Antibody Fv variants against a Nematocida sulfhydryl oxidase

The target is a sulfhydryl oxidase from Nematocida, possibly a single domain of the protein. Enzymes of this kind form disulfide bonds.

Target sequence: MNIFSQGKEKPGLSQKEKAEVGRSTWNLLHAIARRYPDTPSKKEQKAVYDLFESLHILYPCKPCASSISAFKKSNLLRAQNRSSLIFSFCEFHNWINIKLNKPRIDCTAFTEAELNPGITHSHSKFISTIKTRIISIIHQIKSIL

The site spans several helices and a loop, and it mixes charged, polar and hydrophobic surface. The binder is an antibody Fv.

Starting design: VH: QVQLQQSGAELVRPGTSVKISCKASGYTFRIFAMGWVKQRPGHGLEWIGDIIPLLGKPNYNEKFKGKATLTADTSSSTAYMQLSSLTSEDSAVYFCATDDFRSFYWGQGTTLTVSS VL: DIQMTQSSSSFSVSLGDRTTITCKASEDIYYPLAWFQQKPGNAPRLLISGASNLQTGVPSRFSGSGSGKDYTLSITSLQTEDVATYYCQQTFSEPFTFGGGTKLEIK

Numbering is sequential along each chain and follows no antibody scheme. Binder residues are marked VH or VL. At the start, VL faces the target helix carrying K42, K46 and Y49, while VH covers F87 and the stretch from T108 to L115. Both chains reach the target loop from S74 to N81.

All structures and binding outcomes here are computed, and none is measured. Each variant is made from, and compared with, the best design so far, called the baseline.

1. VH I31P. This CDR-H1 isoleucine packs against target F87, T108, T111, E112 and L115, and its backbone hydrogen-bonds to target S83. Predicted binding is essentially unchanged, so the starting design remains the baseline. Proline keeps the backbone bond but gives up the packing, and VH F101 loses touch with target S88. The tie suggests that the isoleucine side chain contributes less than its reach implies, or that proline's rigidity makes up for the loss.

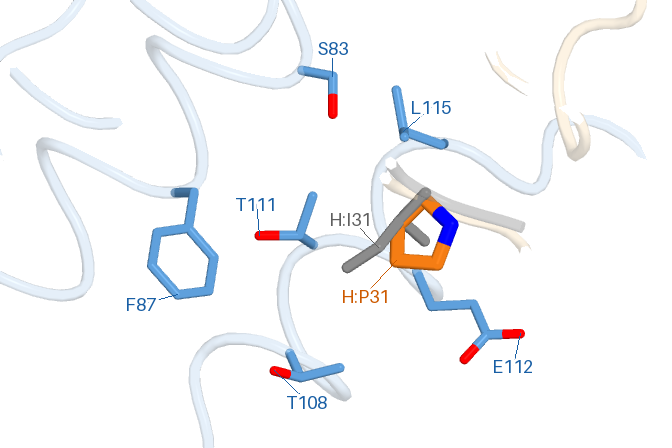
VH I31P, with the old side chain in gray, the new one in orange, and target S83, F87, T108, T111, E112 and L115 in blue. Here and below, any dashes link polar atoms that lie close in one sampled model; the text counts only contacts that most of the models share.

2. VH A33G. The alanine, also in CDR-H1, only grazes target N81. The variant comes out ahead in the prediction and becomes the baseline. Glycine makes no stable contact with the target, though across the interface VL Y30 now packs against target Y49. Any benefit is probably indirect: removing the methyl group may leave room, or backbone freedom, for the Fv to settle against the site.

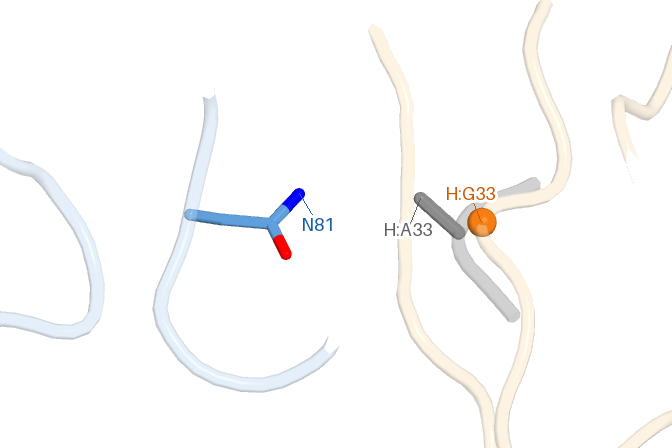
VH A33G beside target N81.

3. VH D100S. This CDR-H3 aspartate has no lasting contact with the target. Predicted affinity falls, and the aspartate stays. Serine makes no contact either, but its neighbors rearrange. VH D99 gains a hydrogen bond to target Q80, while VH F101 loses its packing on target S84 and VL S93 loses its bond to target Q45. The aspartate may help hold the loop in shape, although the contacts do not establish this.

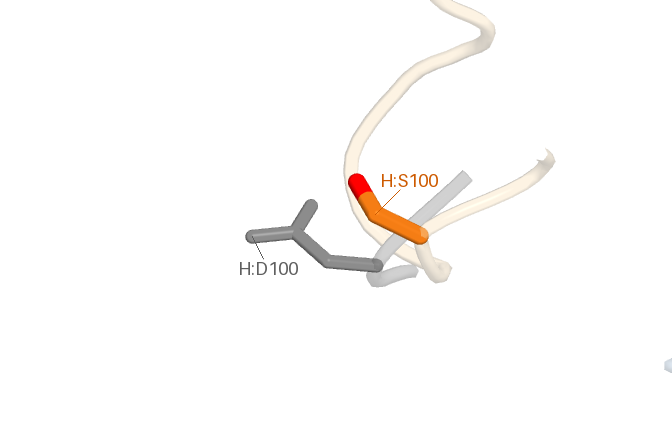
VH D100S, with no target residue near enough to be drawn.

4. VL Y30K. The CDR-L1 tyrosine lies against target K46 and Y49. The mutation is strongly disfavored by the calculation and is dropped. Lysine barely reaches Y49, and the hydrogen bonds from VL S49 to target N75 and from VL S93 to target Q45 disappear. A flexible chain is a poor substitute for a flat ring, and its positive charge is probably unwelcome next to target K46.

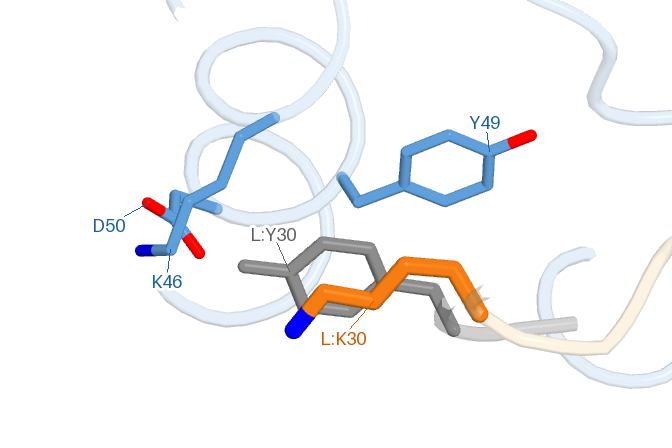
VL Y30K with target K46, Y49 and D50.

5. VH F101V. This CDR-H3 phenylalanine sits among target L76, R78, S84, F87 and S88. Predicted binding is reduced, and the baseline stands. Valine keeps that packing except at S88 and adds a backbone hydrogen bond to R78, while VH R102 forms a salt bridge with target E91. These additions do not rescue the variant, probably because a small branched side chain fills the space between L76 and F87 less well than a ring.

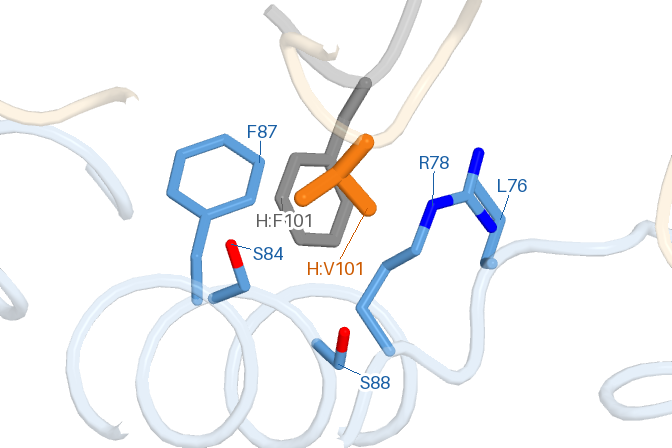
VH F101V among target L76, R78, S84, F87 and S88.

6. VH D99Q. The CDR-H3 aspartate forms a salt bridge with target R78. The variant comes out far behind in the prediction and is not kept. Glutamine only brushes target R78 and Q80, and VH L55 loses its packing on target L115. An amide can hydrogen-bond but cannot offset the arginine's charge, so the missing ion pair is the likely cause.

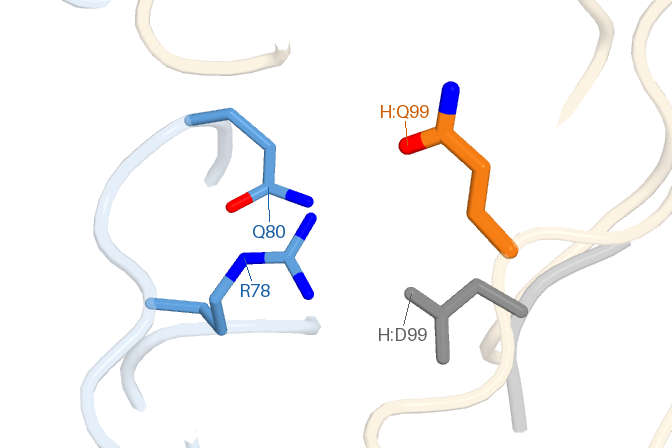
VH D99Q with target R78 and Q80.

7. VH G33P. The glycine introduced in variant 2 has no steady target contact. Predicted affinity falls sharply, so glycine stays. Proline touches target N81 faintly, much as alanine does. Nearby, VH I31 gains packing on target F87 and loses it on L115. The predicted order of glycine, then alanine, then proline fits a position that needs little bulk or a flexible backbone, though it does not say which.

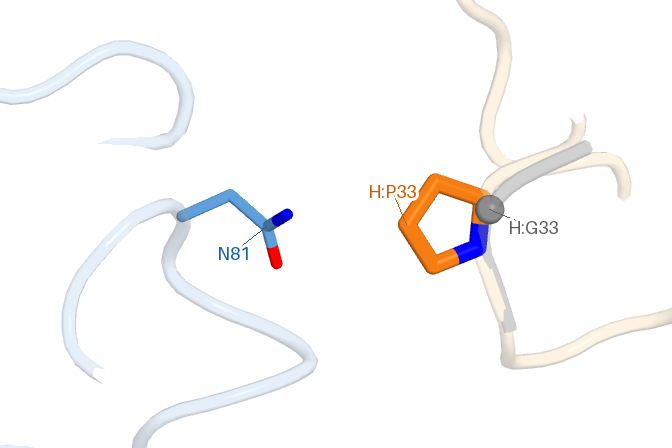
VH G33P beside target N81.

8. VH F101Q. This mutation returns to the ring that packs against target L76, R78, S84, F87 and S88. The calculation disfavors it, and phenylalanine is retained. Glutamine hydrogen-bonds to S84 and S88 and still lies against R78 and F87, but it loses L76. The serines offer polar partners, yet bonding to them apparently does not repay the lost hydrophobic surface. Together with valine, this points to a need for both size and nonpolar character.

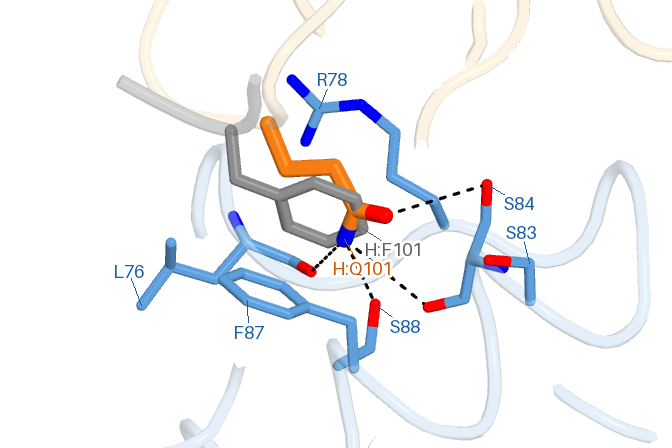
VH F101Q among target L76, R78, S83, S84, F87 and S88.

9. VL E94Y. This CDR-L3 glutamate makes no persistent contact with the target. Predicted binding is improved, and the new baseline carries VH A33G and VL E94Y. Tyrosine packs against target Q80 and hydrogen-bonds to target N81. Elsewhere, VH I31 gains contact with target F87, while VH L55 loses target L115 and VL F92 loses target K46. The gain probably comes from putting an idle position to use, since a ring with a polar tip suits these amide side chains.

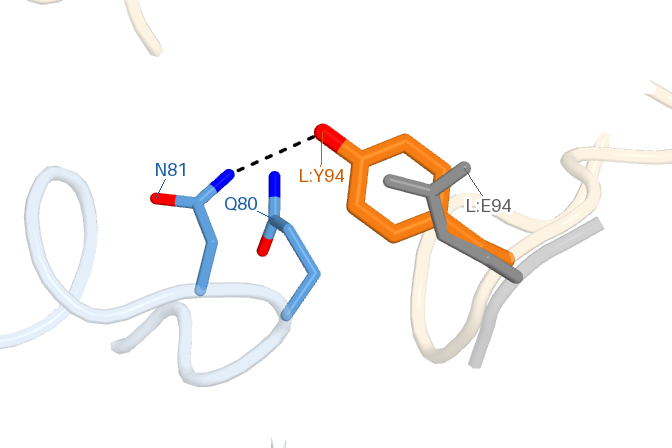
VL E94Y with target Q80 and N81.

10. VL Y30A. The tyrosine again starts out against target K46 and Y49. This variant comes out behind in the prediction and is set aside. Alanine keeps a contact with Y49 but loses K46, which VL F92 picks up. Since alanine adds no charge, the ring itself seems to matter. The larger predicted loss with lysine in variant 4 is consistent with an extra charge penalty, although the two baselines differ.

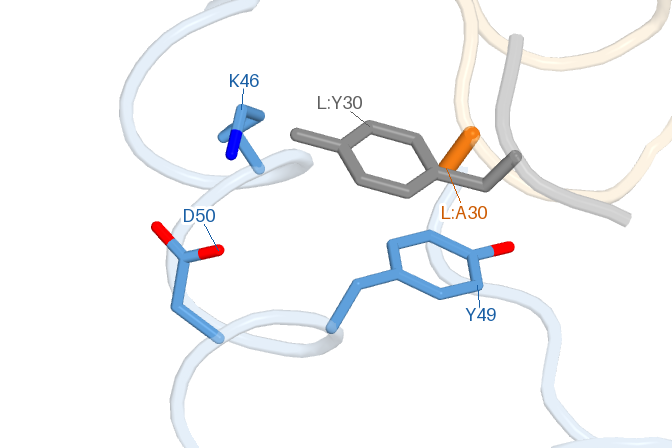
VL Y30A with target K46, Y49 and D50.

11. VH D99Q. The mutation from variant 6 is now made with VL Y94 present, and the aspartate is still paired with target R78. Predicted binding is again greatly reduced, and the baseline holds. This time the Fv shifts on the target. Glutamine bonds to the backbone of target K73 and packs against S74 and N75. VH I31 loses target S83, T108 and T111, and VH R30 ends up near the like charge of target R104. The shift suggests that the salt bridge helps set the position of the whole Fv.

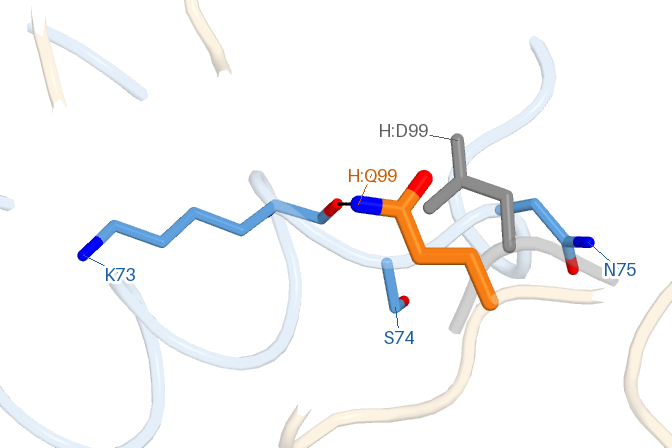
VH D99Q with target K73, S74 and N75, with the old binder laid onto the new pose.

12. VH L54F. This CDR-H2 leucine rests on target E112 and L115. Predicted affinity stays about level, and leucine is kept. Phenylalanine preserves both contacts and extends to target P117, while VH L55 regains L115. This edge of the site seems to accept a larger hydrophobic residue without rewarding it.

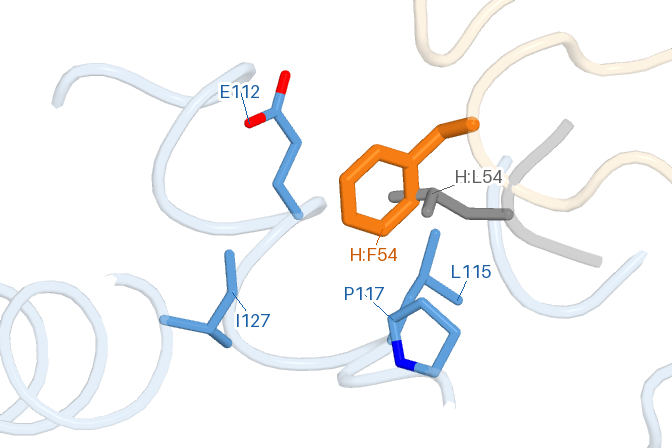
VH L54F with target E112, L115, P117 and I127.

13. VH D99M. Methionine replaces the aspartate that forms the salt bridge with target R78. The calculation disfavors the variant, so it is not carried forward. Methionine packs along R78 and the backbone of VH D100 bonds to the same arginine, but VH F101 loses target S84. That packing may explain why the predicted loss is milder than with glutamine. Neither neutral residue matches aspartate, which implicates the negative charge.

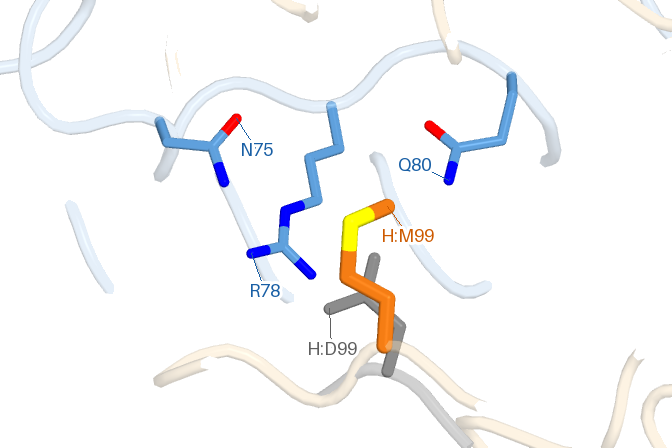
VH D99M with target N75, R78 and Q80.

14. VH I31P. The mutation from variant 1 is now made alongside VH G33 and VL Y94. The isoleucine still bonds to target S83 through its backbone and packs against F87, T108, T111, E112 and L115. Predicted affinity rises, and the variant becomes the baseline. Proline now keeps its packing on T108, T111 and E112 as well as the S83 bond. VH L55 regains target L115, and hydrogen bonds form from VL Y30 to target D50 and from VL Y31 to target K72. The nearby glycine may let the stiffened loop seat better, but no variant separates its influence from that of VL Y94.

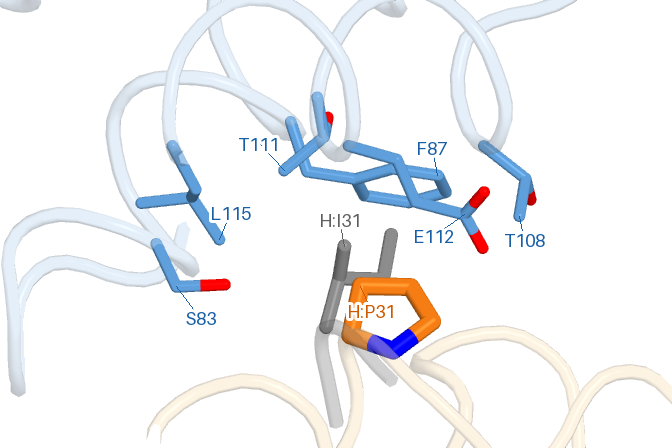
VH I31P with target S83, F87, T108, T111, E112 and L115.

15. VL D28E. This CDR-L1 aspartate has no stable target contact. Predicted binding is effectively unchanged, and aspartate stays. The longer glutamate just reaches target K46 but forms no salt bridge. A glancing contact between flexible charged side chains probably adds little.

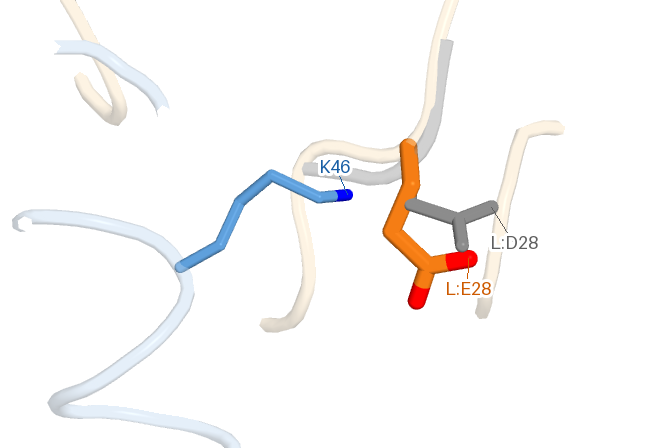
VL D28E near target K46.

The best design overall is variant 14, which carries VH I31P, VH A33G and VL E94Y. It comes out far ahead of the starting design in the prediction, and its interface is modelled with confidence.

Final design: VH: QVQLQQSGAELVRPGTSVKISCKASGYTFRPFGMGWVKQRPGHGLEWIGDIIPLLGKPNYNEKFKGKATLTADTSSSTAYMQLSSLTSEDSAVYFCATDDFRSFYWGQGTTLTVSS VL: DIQMTQSSSSFSVSLGDRTTITCKASEDIYYPLAWFQQKPGNAPRLLISGASNLQTGVPSRFSGSGSGKDYTLSITSLQTEDVATYYCQQTFSYPFTFGGGTKLEIK

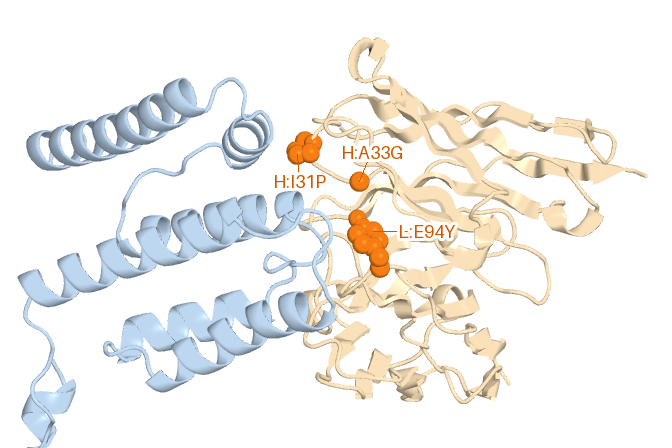
The final complex, with the target in pale blue, the binder in pale orange and the side chains that differ from the start as orange spheres.

Against this target, the predictions favor a negative charge at VH 99 to pair with target R78, and a large hydrophobic ring at VH 101 against target L76, R78, S84 and F87. They favor tyrosine at VL 30, where it lies on target K46 and Y49 and bonds to D50, and at VL 94, where it engages target Q80 and N81. In CDR-H1 they favor glycine at VH 33. Proline at VH 31, facing target T108, T111 and E112, helps only in the background containing VH G33 and VL Y94.

The final model also pairs VL E27 with target K42 and VH R102 with target E91, and it packs VL F92 against target Q45, K46 and Y49. None of these binder positions is varied, so their importance is unknown.

The calculation disfavors neutral replacements for VH D99, smaller or polar residues at VH 101, lysine or alanine at VL 30, and proline at VH 33. It also disfavors serine in place of VH D100, even though neither residue holds a steady contact with the target. A larger side chain at VH 54 or a longer acid at VL 28 brings no clear predicted gain.